# Mutating a nanobody against a DUF5659 domain-containing protein

The target, a DUF5659 domain-containing protein from Bacillota: MQPFYIKSQRLAGFLMMRGFVLHSMKMDINSRRNIFLFTKSDELLEAIETYKQIKQTKEDATNGKSREIRTQN

The starting nanobody, numbered sequentially along its chain: QVQLVESGGGLVQAGGSLRLSCAASGSTFDAFNMGWYRQAPGKQREVVATSSLTGRIKYADSVKGRFTISRDNDKNTVDLQMNNLKPEDTADYYCRAIDVSDFDGEYDYWGQGTQVTVSS

Modelled complex:
Amino acid sequence: MQPFYIKSQRLAGFLMMRGFVLHSMKMDINSRRNIFLFTKSDELLEAIETYKQIKQTKEDATNGKSREIRTQN
Amino acid sequence: QVQLVESGGGLVQAGGSLRLSCAASGSTFDAFNMGWYRQAPGKQREVVATSSLTGRIKYADSVKGRFTISRDNDKNTVDLQMNNLKPEDTADYYCRAIDVSDFDGEYDYWGQGTQVTVSS
Repeated sequence: MQPFYIKSQRLAGFLMMRGFVLHSMKMDINSRRNIFLFTKSDELLEAIETYKQIKQTKEDATNGKSREIRTQN
Repeated sequence: QVQLVESGGGLVQAGGSLRLSCAASGSTFDAFNMGWYRQAPGKQREVVATSSLTGRIKYADSVKGRFTISRDNDKNTVDLQMNNLKPEDTADYYCRAIDVSDFDGEYDYWGQGTQVTVSS
């Protein structure tokens, strides 16, 4: 299994809702943040890109920063 | 805590070549989308090339066929090979890393930049 460590709880939740299996969760002692372990796959990485697009769209709608949407494509 | 250090900038004659390199410290590239951006004096910063974890590579139209982005996850580097340089390529070049594993924390990192000057 190739591990992929997620440090974002919201992203981890999004991935679980999309059907990806959370294998473990542990606290990183240095950052004091939870780290979520998934299996690395092309499908996982594509889902993460989808999350990025959704997050960017929500941030721009909330903050009114439409310029950032155009520069990230 | 991620730090990005660019190198390889300098002065070059038009038609020449430069290779920029960006080294990441403080973390691995395993979760980073990487990119090169540039900003000429008095202009807005623009994307030059990006390399995603899914293997997608994109170039600005103005550099397609001349510039090549490559990454080495074992060395934690991303390079930009710039060929057939033109005076309009003169700019500060910046490395950017987006930690896709950490979108709820600090995930957007920029280097300090390296100057490229192309003389005619």

All structures and effects described here are a model's predictions, plausible but untested by experiment.

## Aspartate 99 to asparagine, serine 101 to methionine

Both mutations lie in the nanobody's CDR3 loop. The starting design has no reliable placement on the target, so its contacts are unknown. The variant ranks lower. It cannot be placed either, leaving the result unexplained.

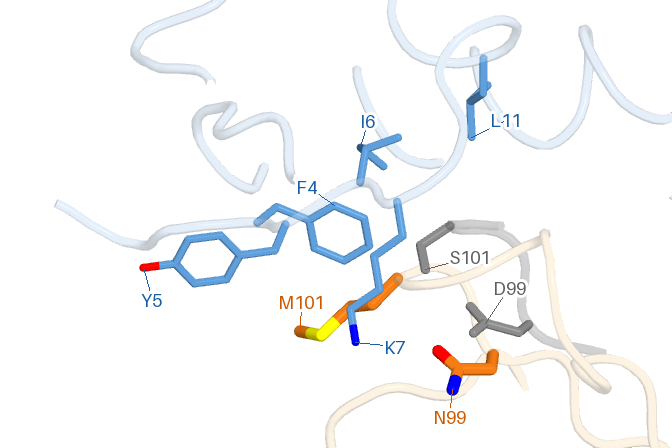
Aspartate 99 to asparagine and serine 101 to methionine, with old side chains gray, new ones orange, and target residues including Phe4, Ile6 and Lys7 blue. Only one of the repeated predictions is pictured each time, with dashes for its possible hydrogen bonds; the discussion ignores those that don't recur across predictions.

## Alanine 31 to valine, aspartate 99 to leucine

These mutations add hydrophobic bulk to CDR1 and CDR3 of the starting design. They are predicted to weaken binding, and no dependable complex emerges to show why.

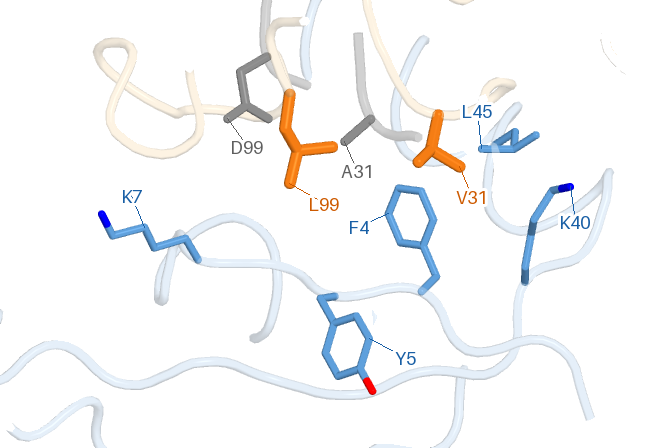
Alanine 31 to valine and aspartate 99 to leucine, with target Phe4, Lys7 and Lys40.

## Aspartate 102 to isoleucine, aspartate 104 to serine

Here CDR3 gives up two negative charges. The change is predicted to be deleterious. Its contacts are uncertain, and the starting sequence remains the best design so far.

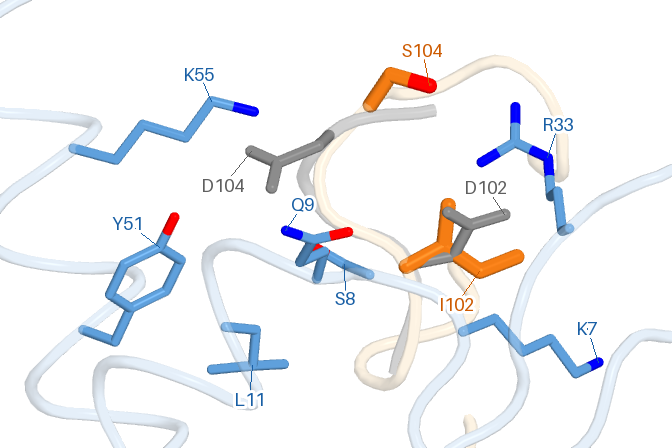
Aspartate 102 to isoleucine and aspartate 104 to serine, with target Lys7, Ser8 and Arg33.

## Phenylalanine 32 to tyrosine, asparagine 33 to aspartate

Two CDR1 residues without known partners gain a hydroxyl and a negative charge, respectively. The variant ranks higher, and both mutations are carried forward.

The nanobody now adopts a defined position. Its Asp33 forms a salt bridge with target Lys52, despite the nearby like charge of target Glu49, while Tyr32 makes no lasting contact. The bridge may anchor the loop, although an indirect contribution from the tyrosine is possible.

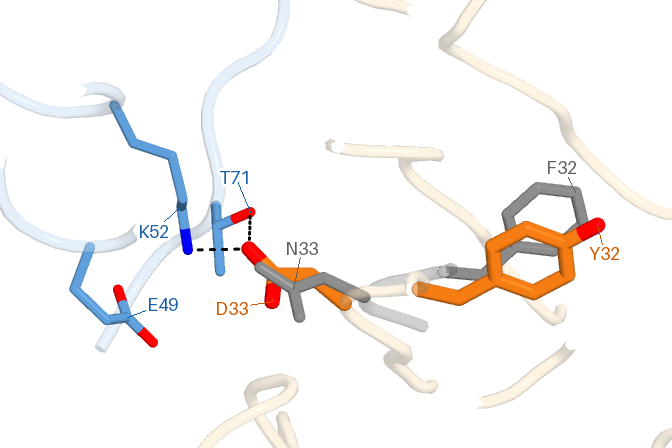
Phenylalanine 32 to tyrosine and asparagine 33 to aspartate, with target Glu49 and Lys52.

## Threonine 54 to aspartate, tyrosine 107 to arginine

In CDR2, Thr54 rests against target Leu45, Glu46 and Glu49, hydrogen bonding to the last. In CDR3, Tyr107 meets target Lys55. Replacing both is predicted to weaken binding, and the placement becomes uncertain. Repulsion is a plausible cause, since each new side chain would face its own kind of charge.

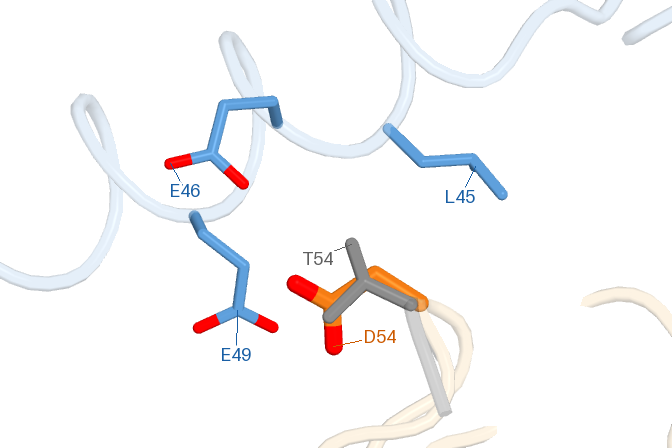
Threonine 54 to aspartate, with target Leu45, Glu46 and Glu49.

## Aspartate 30 to asparagine, leucine 53 to threonine, valine 100 to phenylalanine

This variant alters all three loops. Asp30 pairs with target Lys40, Leu53 touches target Leu45 and Glu49, and Val100 touches target Ile48 and Lys52. It ranks far lower and has no settled position. Disturbed packing along the target helix may be responsible, but no single mutation can be blamed.

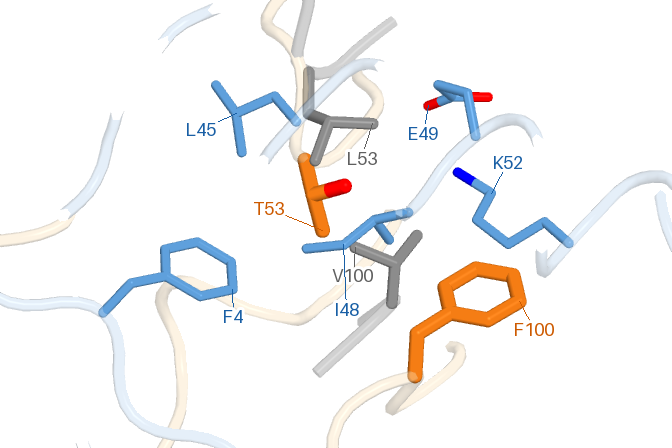
Leucine 53 to threonine and valine 100 to phenylalanine, with target Leu45, Ile48 and Lys52.

## Threonine 50 to arginine, arginine 96 to leucine, aspartate 104 to glycine

Thr50 in CDR2 has no consistent partner. In CDR3, Arg96 hydrogen bonds to the backbone of target Ile69 and Arg70, while Asp104 bonds to target Ser8 and Gln9 and pairs with Arg10. The mutations are predicted to be strongly deleterious. No reliable complex remains, perhaps because leucine and glycine cannot supply those polar links.

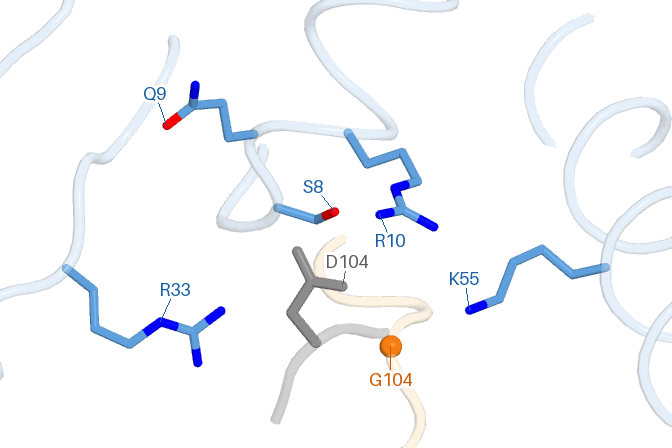
Aspartate 104 to glycine, with target Ser8, Gln9 and Arg10.

## Arginine 96 to glycine, aspartate 108 to glutamate

Arg96 holds the target backbone at Ile69 and Arg70, and Asp108, also in CDR3, grazes that isoleucine. This variant ranks lower and cannot be placed with confidence. Glycine removes the arginine's hydrogen bond donors and may also loosen the loop.

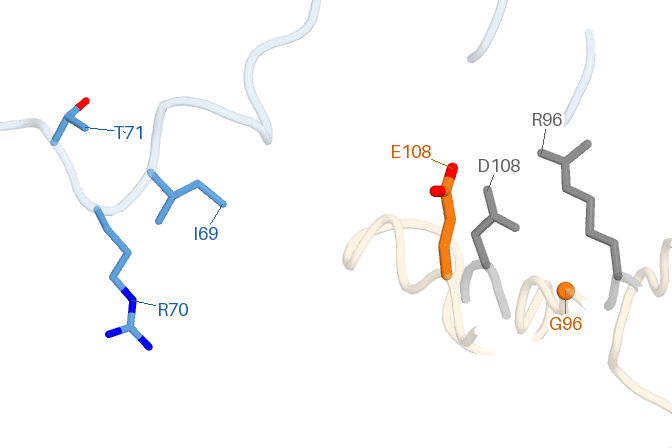
Arginine 96 to glycine and aspartate 108 to glutamate, with target Ile69, Arg70 and Thr71.

## Serine 52 to arginine, serine 101 to threonine

Ser52 in CDR2 hydrogen bonds to target Glu49. Ser101 touches target Ile6 and bonds, backbone to backbone, with Lys7 and Ser8. Together the mutations are predicted to strengthen binding, and both are kept.

Arg52 forms a salt bridge with target Glu49 and reaches Gln72, though it approaches the target's positive Lys52. Thr101 keeps the backbone bonds and meets target Phe4. Some other contacts disappear, including the bridge from Asp30 to target Lys40. The new charge pair, the added methyl group or both may outweigh those losses.

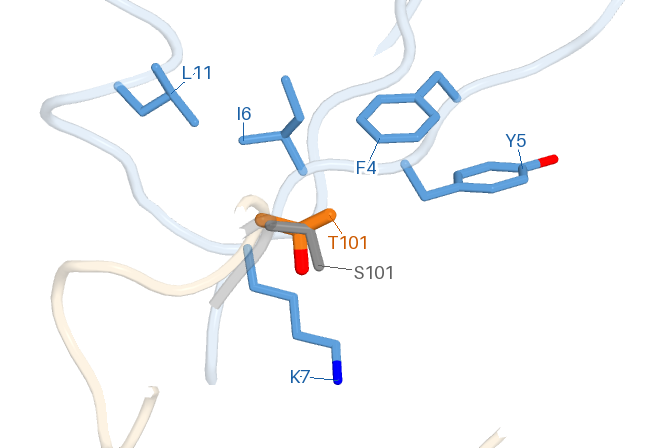
Serine 101 to threonine, with target Phe4, Ile6 and Lys7.

## Aspartate 30 to glycine, methionine 34 to leucine, phenylalanine 103 to glutamate

In CDR1, Asp30 now only brushes target Phe4, and Met34 has no stable contact. Phe103 in CDR3 lies against target Leu11, Tyr51, Lys52 and Lys55. The combination is predicted to be beneficial and becomes the best design so far.

The nanobody shifts. Glu103 hydrogen bonds to target Ser8 and Tyr51 and forms a salt bridge with Lys55, while binder Asp99 gains one with target Lys7. Glutamate seems to satisfy polar groups that a phenyl ring can only cover. Gly30 and Leu34 make little or no contact but could affect loop shape.

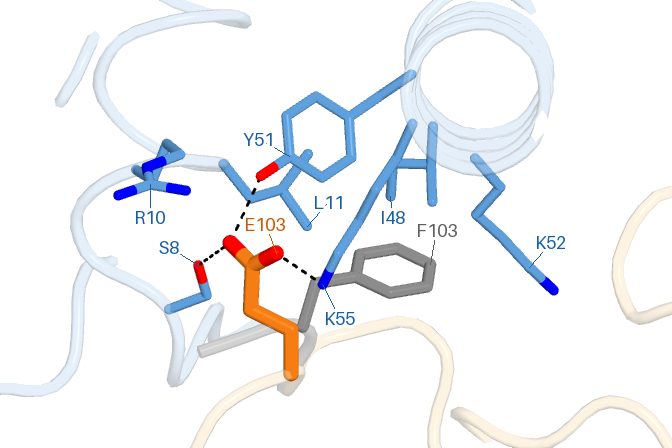
Phenylalanine 103 to glutamate, with target Ser8, Tyr51 and Lys55.

## Arginine 56 to asparagine, threonine 101 to tyrosine

Arg56 in CDR2 pairs with target Glu46, and Thr101 now fits along the target strand from Phe4 to Ile6. Predicted binding weakens sharply, and the placement is lost. Asparagine cannot sustain the salt bridge, and tyrosine probably crowds the strand.

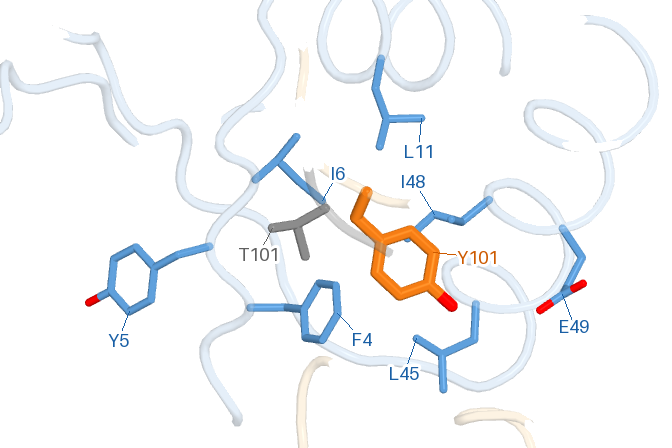
Threonine 101 to tyrosine, overlaid on the earlier design's pose, with target Phe4, Tyr5 and Ile6.

## Leucine 53 to methionine, threonine 101 to isoleucine

Leu53 contacts target Phe4 and Leu45, sharing the phenylalanine with Thr101. The variant ranks far lower, with no trustworthy complex. Both replacements are hydrophobic, so exact shape, or the threonine hydroxyl, may matter more here than nonpolar surface alone.

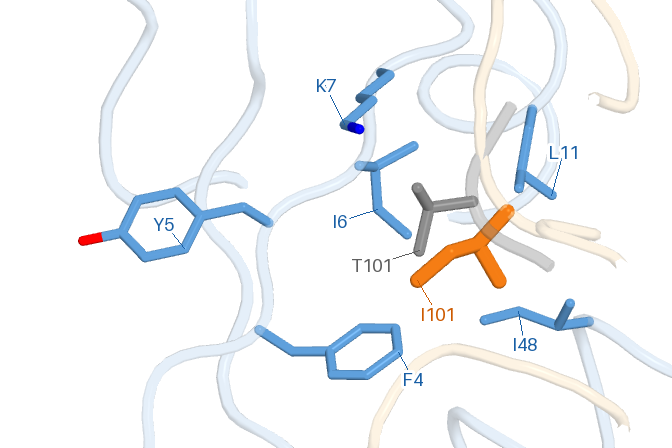
Threonine 101 to isoleucine, overlaid on the earlier design's pose, with target Phe4, Ile6 and Leu11.

## Arginine 52 to leucine, threonine 101 to glycine

Arg52 pairs with target Glu49 and touches Asn73, while Thr101 lines the target strand. These mutations are predicted to be deleterious. In a shifted complex, Leu52 only skims the glutamate, Gly101 keeps just the backbone bond to target Lys7, and Asp33 loses its salt bridge. Reduced packing and charge pairing probably both contribute.

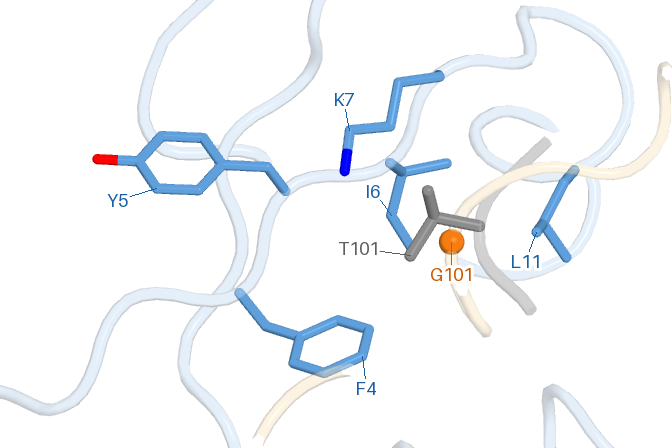
Threonine 101 to glycine, with target Phe4, Ile6 and Lys7.

## Threonine 50 to glutamine, aspartate 99 to glutamate

Thr50 lightly touches target Asn73, and Asp99 pairs with target Lys7. Lengthening both is predicted to weaken binding greatly. Gln50 has no persistent contact, but Glu99 retains the bridge and adds packing against the lysine. The contacts do not explain so large a drop.

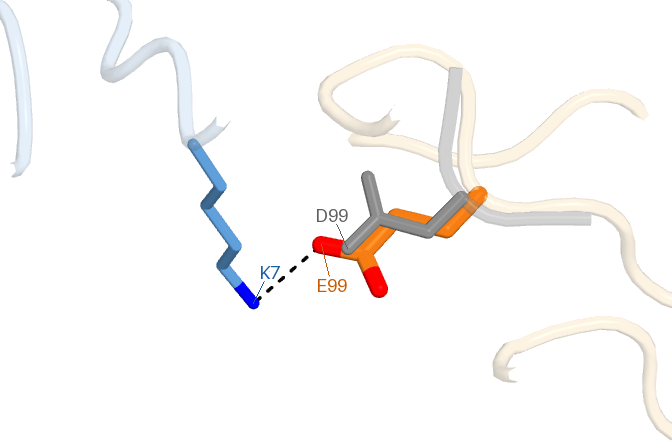
Aspartate 99 to glutamate, with target Lys7.

## Aspartate 33 to threonine, arginine 56 to tyrosine, threonine 101 to aspartate

Asp33 and Arg56 bridge to target Lys52 and Glu46, respectively, and Thr101 adjoins the target strand. The variant ranks much lower.

The nanobody moves, leaving Thr33 and Tyr56 without steady partners. Asp101 bonds to the backbone of target Lys7 and Ser8, but the backbone-to-backbone pairing is gone. Binder Asp99 and Asp102 also lose their salt bridges, suggesting a broad loss of charge complementarity.

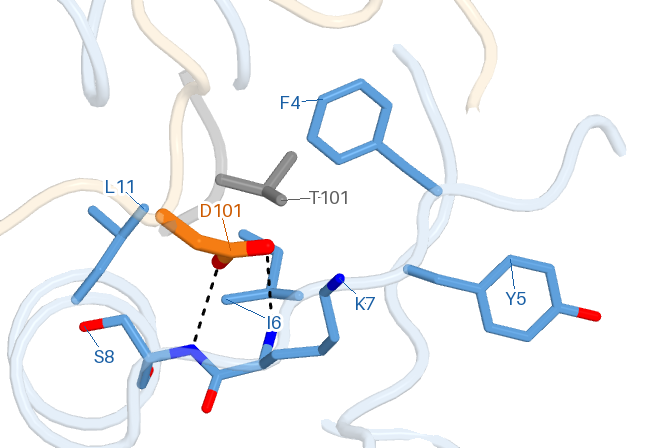
Threonine 101 to aspartate, with target Ile6, Lys7 and Ser8.

## Arginine 52 to threonine, glutamate 103 to leucine

Arg52 pairs with target Glu49, and Glu103 engages target Ser8, Tyr51 and Lys55. Removing both charges is predicted to be highly deleterious. After a shift, Thr52 rests on target Glu49, and Leu103 on target Tyr51 and Lys52. Such packing apparently cannot replace the salt bridges and side-chain hydrogen bonds.

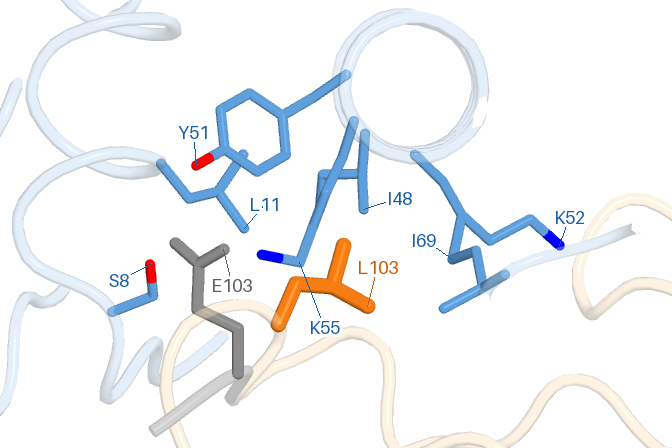
Glutamate 103 to leucine, with target Ser8, Tyr51 and Lys55.

## Threonine 50 to isoleucine, threonine 54 to leucine, aspartate 102 to glutamate

Thr50 grazes target Asn73, Thr54 touches target Leu45 and Glu49, and Asp102 lies against target Lys7 while pairing with Arg33. This variant ranks far lower.

Ile50 has no regular partner, Leu54 meets target Leu45 and Glu46, and Glu102 preserves the aspartate's contacts. Asp33 loses its bridge to target Lys52, but other bridges form, so the cause is unclear.

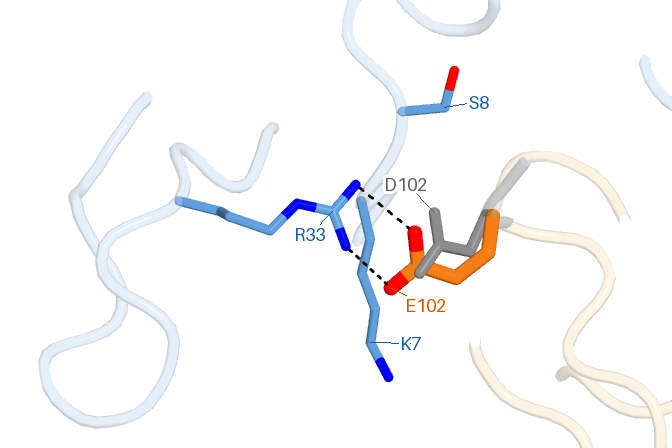
Aspartate 102 to glutamate, with target Lys7, Ser8 and Arg33.

## Alanine 31 to valine, leucine 53 to phenylalanine

Ala31 and Leu53 both touch target Phe4, and the leucine also meets target Leu45. Enlarging them is predicted to weaken binding substantially. Val31 keeps its contact, but Phe53 leaves target Phe4 to lie along Leu45, Ile48 and Glu49, and binder Thr54 parts from that leucine. The patch may have little room for extra bulk.

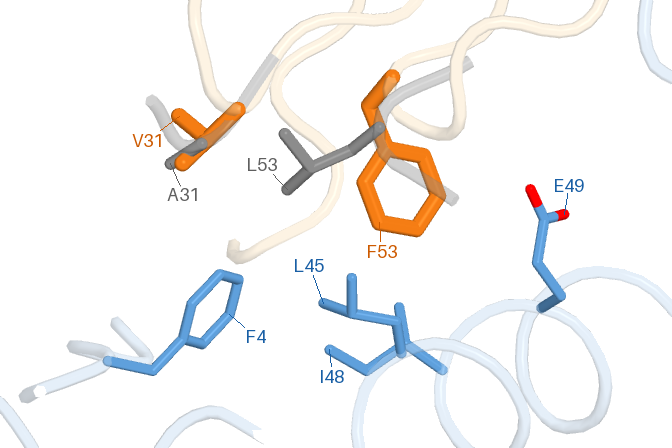
Alanine 31 to valine and leucine 53 to phenylalanine, with target Phe4, Leu45 and Ile48.

## Threonine 54 to serine, glycine 105 to lysine

Thr54 sits against target Leu45 and Glu49, while Gly105 in CDR3 just reaches target Arg33. The pair of mutations is predicted to be strongly deleterious.

Ser54 keeps both contacts and adds a hydrogen bond to the glutamate. Lys105 finds no stable partner, Ala31 leaves target Phe4, and Arg52 nears target Lys52. The loop may need glycine's flexibility, though the contacts do not settle this.

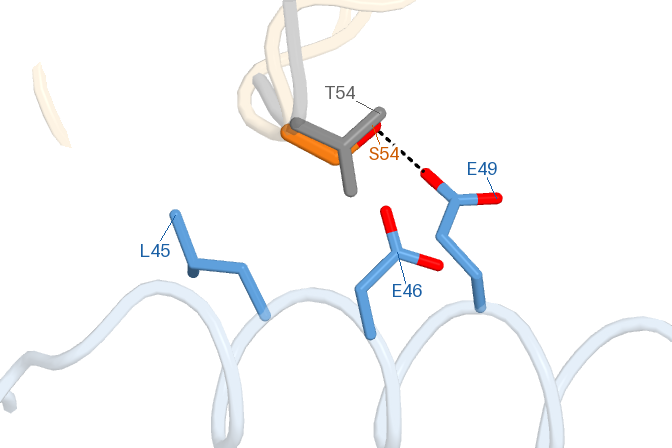
Threonine 54 to serine, with target Leu45, Glu46 and Glu49.

## The resulting design and what the target favors

The best design overall ranks far higher than the start and carries Gly30, Tyr32, Asp33, Leu34, Arg52, Thr101 and Glu103.

Its sequence: QVQLVESGGGLVQAGGSLRLSCAASGSTFGAYDLGWYRQAPGKQREVVATSRLTGRIKYADSVKGRFTISRDNDKNTVDLQMNNLKPEDTADYYCRAIDVTDEDGEYDYWGQGTQVTVSS

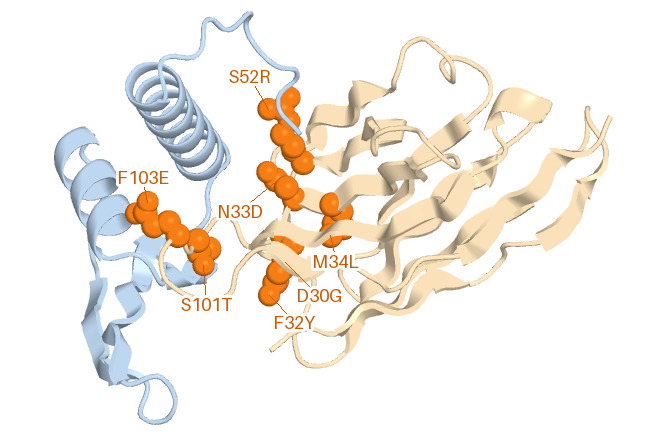
The whole final complex, with the target pale blue, the nanobody pale orange and side chains that differ from the start as orange spheres.

Because mutations always come in groups, preferences at single positions are inferences. The predictions favor charges matched to each part of the target. Arginines at binder positions 52 and 56 meet the helix's Glu49 and Glu46. Aspartates at 33, 99 and 102 meet target Lys52, Lys7 and Arg33, respectively, and glutamate at 103 links target Ser8, Tyr51 and Lys55.

They also favor modestly sized packing residues. Binder Ala31, Leu53, Thr54 and Val100 cover target Phe4, Leu45 and Ile48, while threonine at 101 fits against the strand and pairs its backbone with target Lys7 and Ser8.

The predictions disfavor combinations that strip these charges, put an acid at 54, enlarge the packing residues or replace Thr101. Even variants that keep a salt bridge while lengthening aspartate to glutamate rank far lower, so preserving a contact does not ensure that predicted binding is preserved.